# Side-chain requirements of a minibinder against Ras association domain-containing protein 3

The starting design was an 84-residue minibinder that lay against Ras association domain-containing protein 3 through two β-strands, with further contacts from its helices and loops. All structures and binding effects described here were predicted by computation, and none was measured.

Target sequence: MELRRPITVRTRTNAQSHANGNGNDTAFYLPKGSINILHISSTNTVREVIEALLKKFLVADNPAKFALYKRCQKEDQVYMCKLSDREHPLYLRLVAGPNLETLSFVLREHETGDVMWEAFTIPELQNFLRILDKEEDEQLQSLKRRYSSYKEKLEEALSGVRKPG

Starting binder sequence: SEEEEEEEEGESSSSQAFFFSAPDANGELRLLPIQGLDKPPSEASPEELVRAARITLRSYAPELGLSPEEIEEAVRRFAAELAQ

Computed backbone of the complex, before any changes:
Amino acid sequence: MELRRPITVRTRTNAQSHANGNGNDTAFYLPKGSINILHISSTNTVREVIEALLKKFLVADNPAKFALYKRCQKEDQVYMCKLSDREHPLYLRLVAGPNLETLSFVLREHETGDVMWEAFTIPELQNFLRILDKEEDEQLQSLKRRYSSYKEKLEEALSGVRKPG
Amino acid sequence: SEEEEEEEEGESSSSQAFFFSAPDANGELRLLPIQGLDKPPSEASPEELVRAARITLRSYAPELGLSPEEIEEAVRRFAAELAQ
């Protein structure tokens, strides 16, 4: 019953043997370092990009199970935003400007793609909400500890009593 | 809805881009803007594509979980695929 956020978008396909060096027994489990080239125009929608990716990697799964995320990393922070199927990923990239090439797109299975939310009872939904709240709090506390540690080191350095050597 | 805001509206501003796609350290597939290439991949020599792949993978190495040695291995495999 423990609900967790998907960490990876890996699906197994039995239909696949190969596409540019893919592993054939794990539709989305690709050999480390596999590389393909994908051509996208500014008129391509998220749905079309998902379909093209699945086709190139010979994933037999239904494209509706997947979502494309915009991932942007600035310094120590990562921002992920799920894109709707009708958005145009290349257009979003172009409008954001030449932003240090820190922007990338990530294909991930829908959190809700396999879940029929209305099929769950209210107690089950409440439990999922509690799990989500716990995960959020754990991430917040981890982040706070990291910055507190860094802040402590900076305050020591600013005190002026730290001598080299 | 669908008020024909698709392609009749001066799609002369439409543009194209090429991406390398590769799994990251968590096995999730990423689209990486190609670096180190100033022409469409269809116009590039295999050597130019290999150089671009190397530059691009190095730029994203932390996110991809690749060491310098793993990058060279991935590039060698890519080059072999291009030769086919």

The binder's first strand paired with the target backbone at N36, L38 and I40, and its second at F105 and L107. Hydrophobic side chains from these strands met target L53, F57 and L90, while binder glutamates formed salt bridges with target K32, R71 and R108. Each variant carried one binder mutation and was compared with the incumbent, the best design up to that point.

## 1. A17->G

The first mutation examined, A17->G, was predicted to enhance binding. In the first strand, alanine had packed on target L90 and made a backbone hydrogen bond with target I40. Glycine kept only the hydrogen bond. The contacts did not explain the gain, although removing the methyl group may have eased a tight fit. This variant became the incumbent.

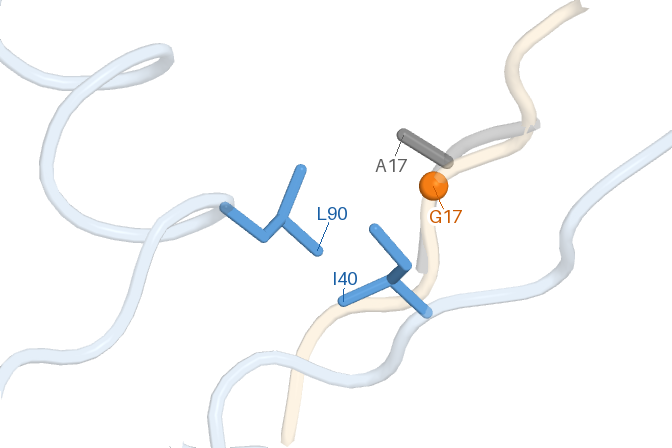
A17->G beside target I40 and L90, with the old side chain gray, the new one orange and target residues blue, as in all close-ups. Each close-up shows one of several predicted models, with close polar atoms joined by dashes; the description keeps to bonds found in a majority of the models.

## 2. Y60->H

Following Y60->H, predicted binding was essentially unaltered. Tyrosine, in the first helix, had hydrogen-bonded to the backbone of target E101, which the shorter histidine only grazed. A new hydrogen bond from binder E63 to target S104 may have compensated. The mutation was not retained.

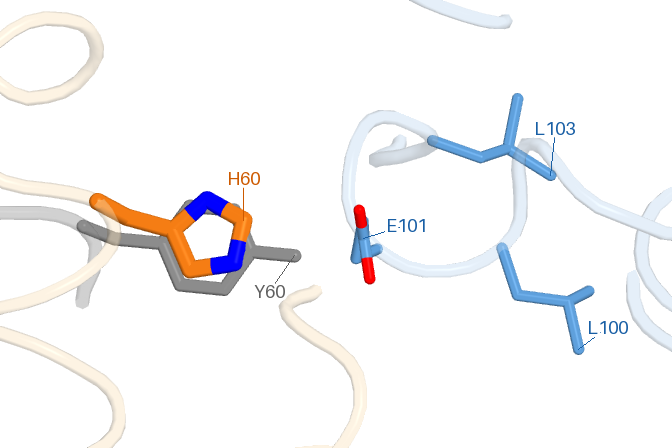
Y60->H with target L100, E101 and L103.

## 3. L57->F

Predicted affinity for L57->F showed no real departure from the incumbent, which was kept. Both side chains packed on target I35 from the first helix, suggesting that either hydrophobe sufficed. Elsewhere, the binder gained hydrogen bonds to target L103 and S104 but lost loop contacts with target K32.

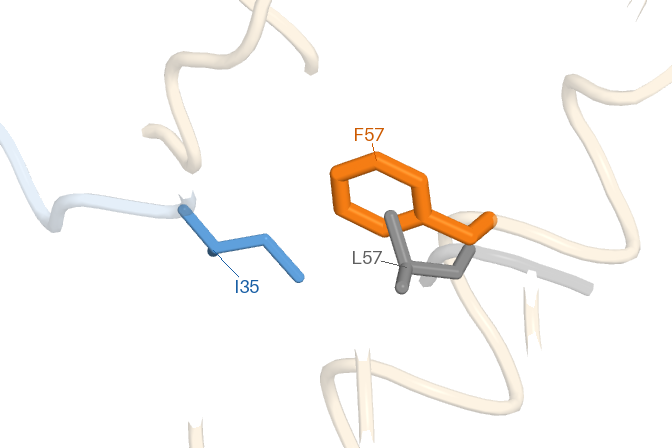
L57->F beside target I35.

## 4. E63->L

The E63->L variant was predicted to bind worse and was discarded. In the incumbent, this first-helix glutamate only brushed target R71 and Q73. Leucine packed on target L100 instead, while binder G65 and L66 lost hold of target K32. The new hydrophobic contact apparently did not repay this rearrangement and the loss of an acid near arginine.

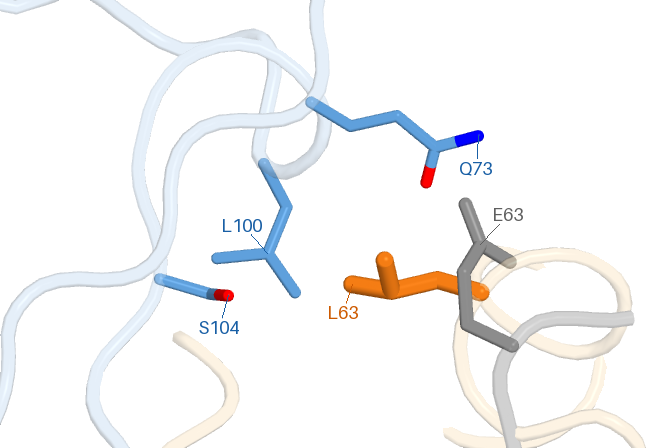
E63->L with target Q73, L100 and S104, the old binder superimposed on the new pose.

## 5. L66->Y

L66->Y emerged as a probably tighter binder in the predictions. Leucine, in the loop between the helices, had packed on target K32. Tyrosine kept that contact, extended it to target G33 and hydrogen-bonded to the G33 backbone. A ring bearing a hydroxyl plausibly suited this loop, where glycine leaves the main chain accessible. The mutation joined A17->G in the incumbent.

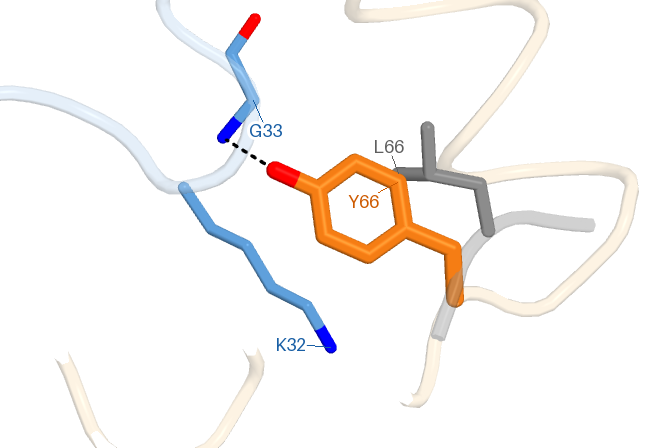
L66->Y against target K32 and G33.

## 6. E9->L

Computed binding strength for E9->L seemed level with the incumbent. Neither residue at this position in the N-terminal loop made lasting contact with the target, so the added hydrophobicity presumably had no partner. Glutamate was kept.

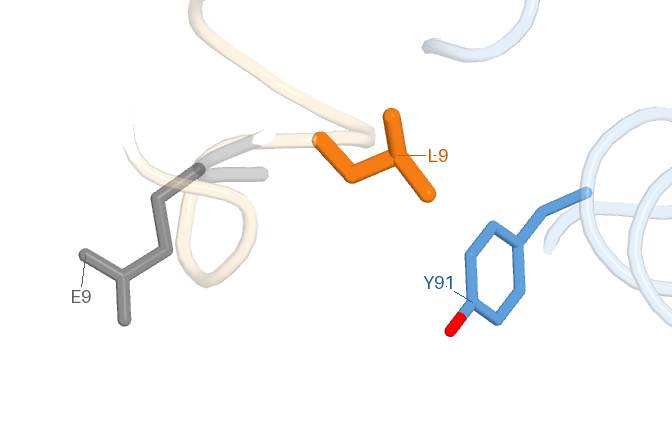
E9->L and target Y91, with the old binder superimposed on the new pose.

## 7. L29->G

When L29->G was examined, predicted binding was largely unaffected. Glycine gave up the second-strand leucine's packing on target F57 and L107 but preserved the backbone hydrogen bond with L107. A new backbone bond between binder G27 and target L30 may have offset the loss. The incumbent stood.

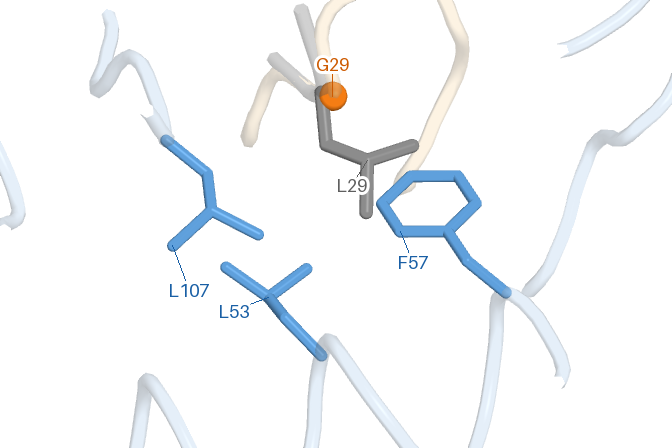
L29->G with target L53, F57 and L107.

## 8. L49->E

Following L49->E, predicted binding was greatly reduced, and the variant was dropped. Leucine had packed on target I37 from the first helix. The variant could not be placed reliably on the target, so its contacts were unknown. A charge in this hydrophobic setting may have disturbed the interface or the binder's own fold.

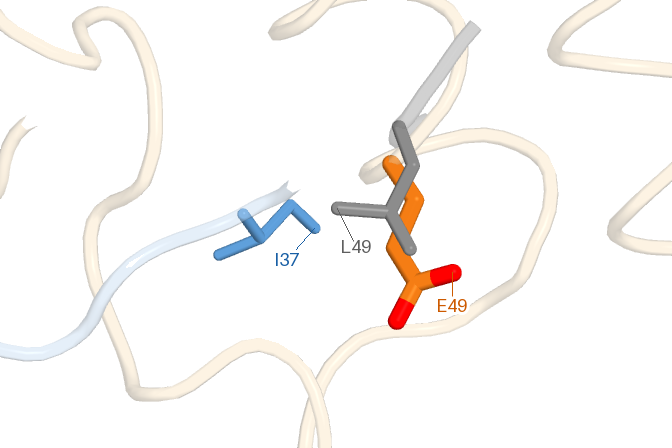
L49->E near target I37, with the variant superimposed on the earlier design's pose.

## 9. E28->L

Predicted affinity for E28->L declined steeply, and the incumbent was kept. The second-strand glutamate had packed on target V106 and R108 and formed a salt bridge with the latter. Leucine touched only V106, and binder E63 also lost its salt bridge with target R71. A shorter, nonpolar side chain seemed ill suited to this site, though the responsible loss could not be singled out.

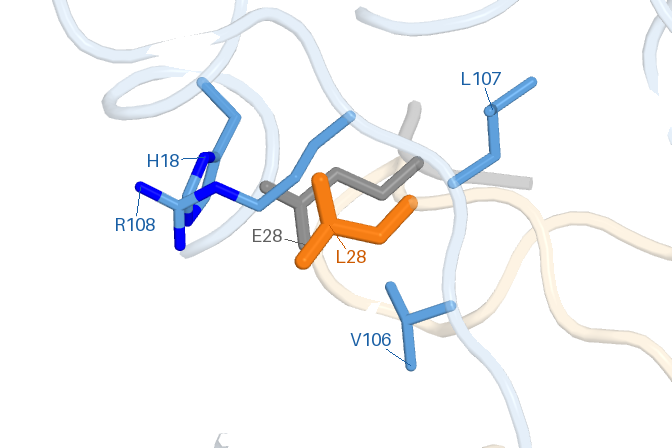
E28->L with target V106, L107 and R108.

## 10. S21->V

The S21->V variant was predicted to bind better. Serine, in the first strand, had made a backbone hydrogen bond with target N36 and packed on target F57. Valine kept both and added packing on target N36 and L53. Its branched, strand-favoring side chain probably filled this hydrophobic patch more completely. It was carried forward with A17->G and L66->Y.

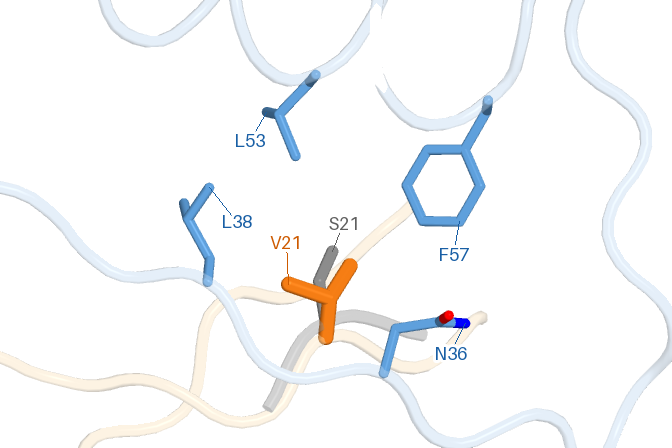
S21->V among target N36, L38, L53 and F57.

## 11. V21->A

V21->A was predicted to be probably looser than the incumbent. Alanine retained the backbone bond and the contact with target F57 but lost the packing on target N36 and L53. Since alanine and serine both fell short of valine, the benefit likely came from nonpolar bulk rather than mere removal of a hydroxyl. Valine stayed.

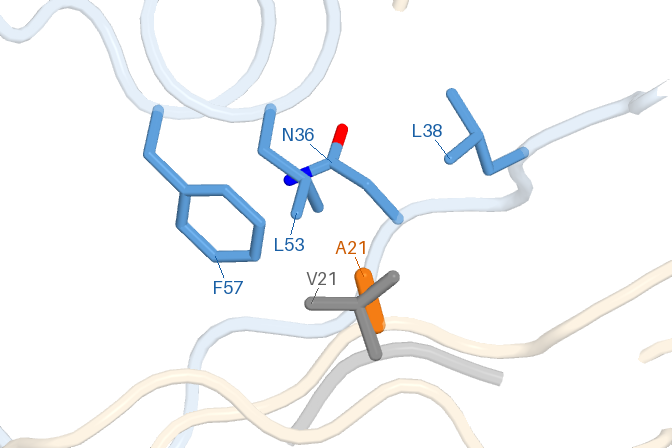
V21->A among target N36, L38, L53 and F57.

## 12. G17->V

Computed binding strength for G17->V seemed lower than for the incumbent, so glycine remained. Valine kept the backbone hydrogen bond with target I40 and gained no packing. The contacts again offered no explanation, but glycine's advantage over both alanine and valine suggested little room for a side chain.

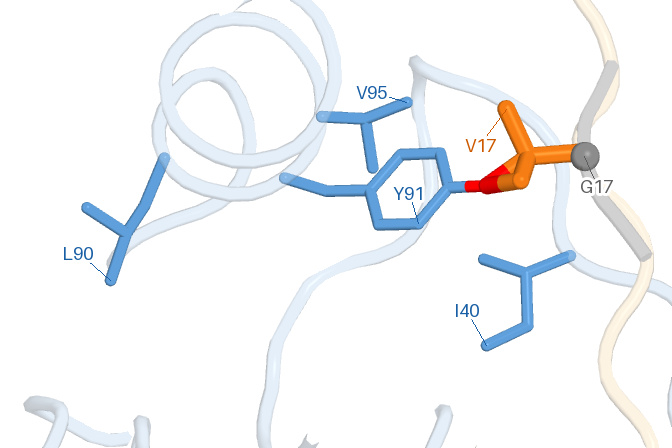
G17->V with target I40, L90, Y91 and V95.

## 13. E5->Y

The next mutation examined, E5->Y, left predicted binding about the same and was not adopted. Neither residue engaged the target consistently. As at position 9, a larger hydrophobic surface in the N-terminal loop appeared to contribute little.

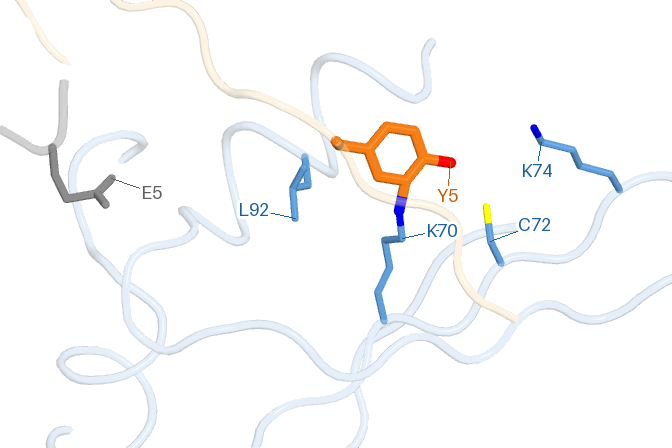
E5->Y with target K70, C72, K74 and L92, the old binder superimposed on the new pose.

## 14. F18->W

Following F18->W, predicted binding was effectively unchanged. Both aromatic residues packed on target H39 from the first strand. The larger ring found no further partner, and binder F78 lost its contact with target I37. Phenylalanine was retained.

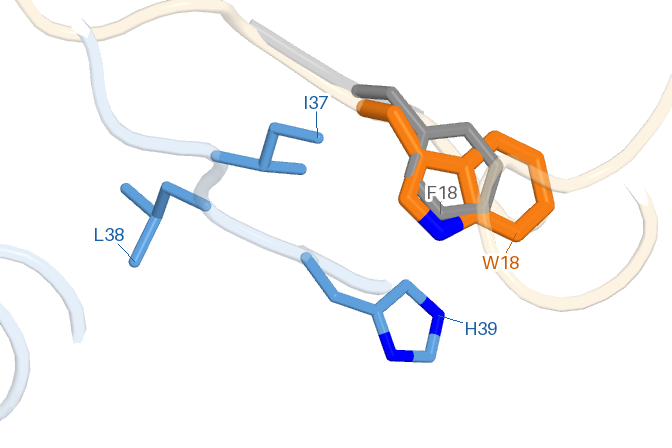
F18->W beside target I37, L38 and H39.

## 15. L31->F

Predicted affinity for L31->F fell below that of the incumbent, which was kept. The second-strand leucine had packed on target L38, L53 and F105. Phenylalanine also reached target V49 and L68 and preserved the backbone bond with F105. However, binder F19, V21 and R30 lost packing on target F105, N36 and V106, respectively. The rigid ring may have overfilled the pocket and shifted its neighbors.

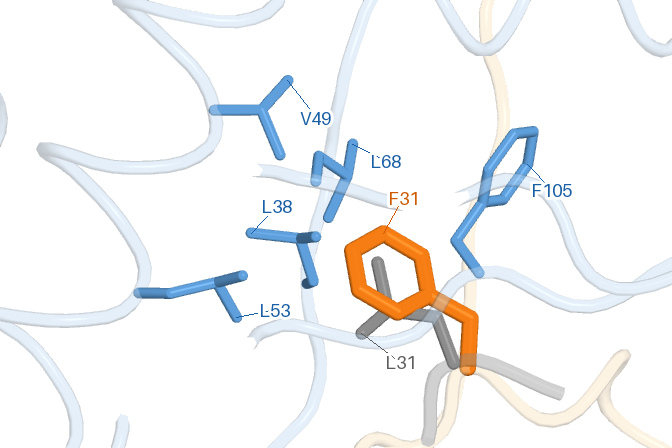
L31->F among target L38, V49, L53, L68 and F105.

## 16. Q35->K

The Q35->K variant was predicted to bind about as well as the incumbent and was set aside. The loop glutamine had made only glancing contact with target E101. Lysine formed no persistent contact, suggesting that a nearby opposite charge was not enough to secure a salt bridge.

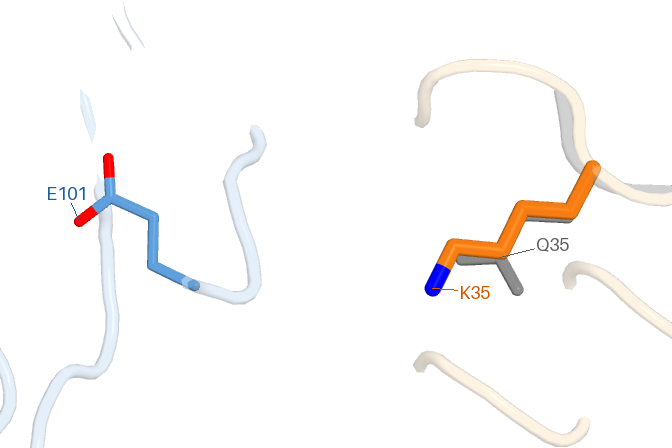
Q35->K near target E101.

## 17. E28->R

In the predictions, E28->R was probably indistinguishable from the incumbent, and glutamate stayed. Arginine packed on target V106 and R108 as glutamate had, although it replaced the salt bridge with a close approach of like charges. The bridge therefore appeared dispensable. What glutamate and arginine shared, and leucine lacked, was a long, polar-tipped side chain that lay against R108.

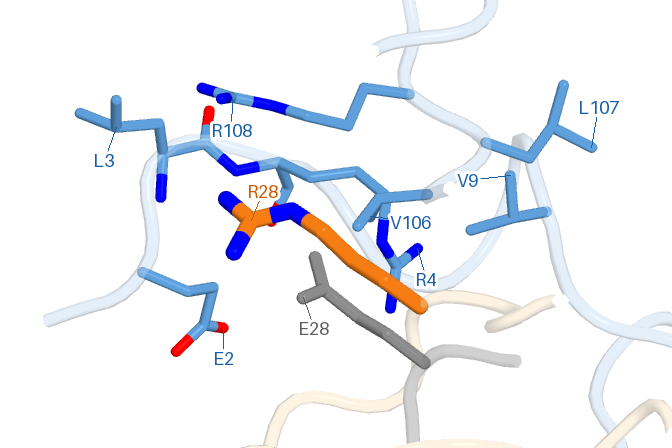
E28->R with target V106, L107 and R108.

## The final design and the target's preferences

The best design combined A17->G/S21->V/L66->Y and was predicted to bind far better than the starting design, with a confidently modelled interface.

Final binder sequence: SEEEEEEEEGESSSSQGFFFVAPDANGELRLLPIQGLDKPPSEASPEELVRAARITLRSYAPELGYSPEEIEEAVRRFAAELAQ

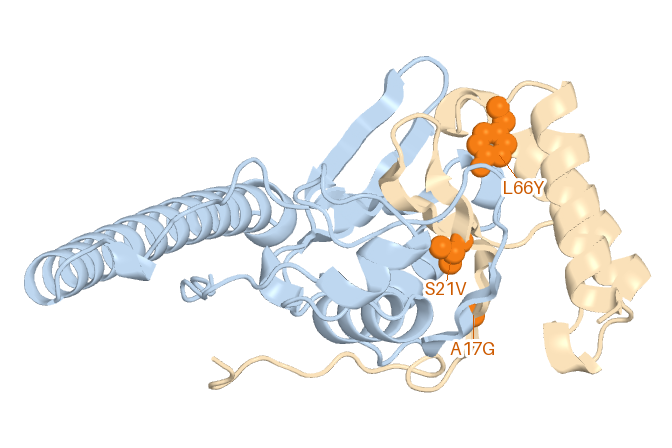
The final complex, with the target pale blue, the binder pale orange and side chains differing from the start shown as orange spheres.

The predictions favored a binder that paired backbones with both target strands and fitted its side chains closely to the surface between them. Glycine was preferred at binder position 17, opposite target I40; valine at 21, against target L53 and F57; and leucine at 31, among target L38, L53 and F105. Binder F19 also packed in this region but was never varied. Around this core, the predictions favored tyrosine at 66 for the target K32–G33 loop, leucine at 49 against target I37, glutamate at 63 near target R71, and a long charged residue of either sign at 28.

The changes to avoid, on these predictions, were an acid at binder position 49, leucine at 28 or 63, added bulk at 17 or 31, and a side chain smaller than valine at 21. The substitutions tried at binder positions 5, 9, 18, 29, 35, 57 and 60 made little predicted difference.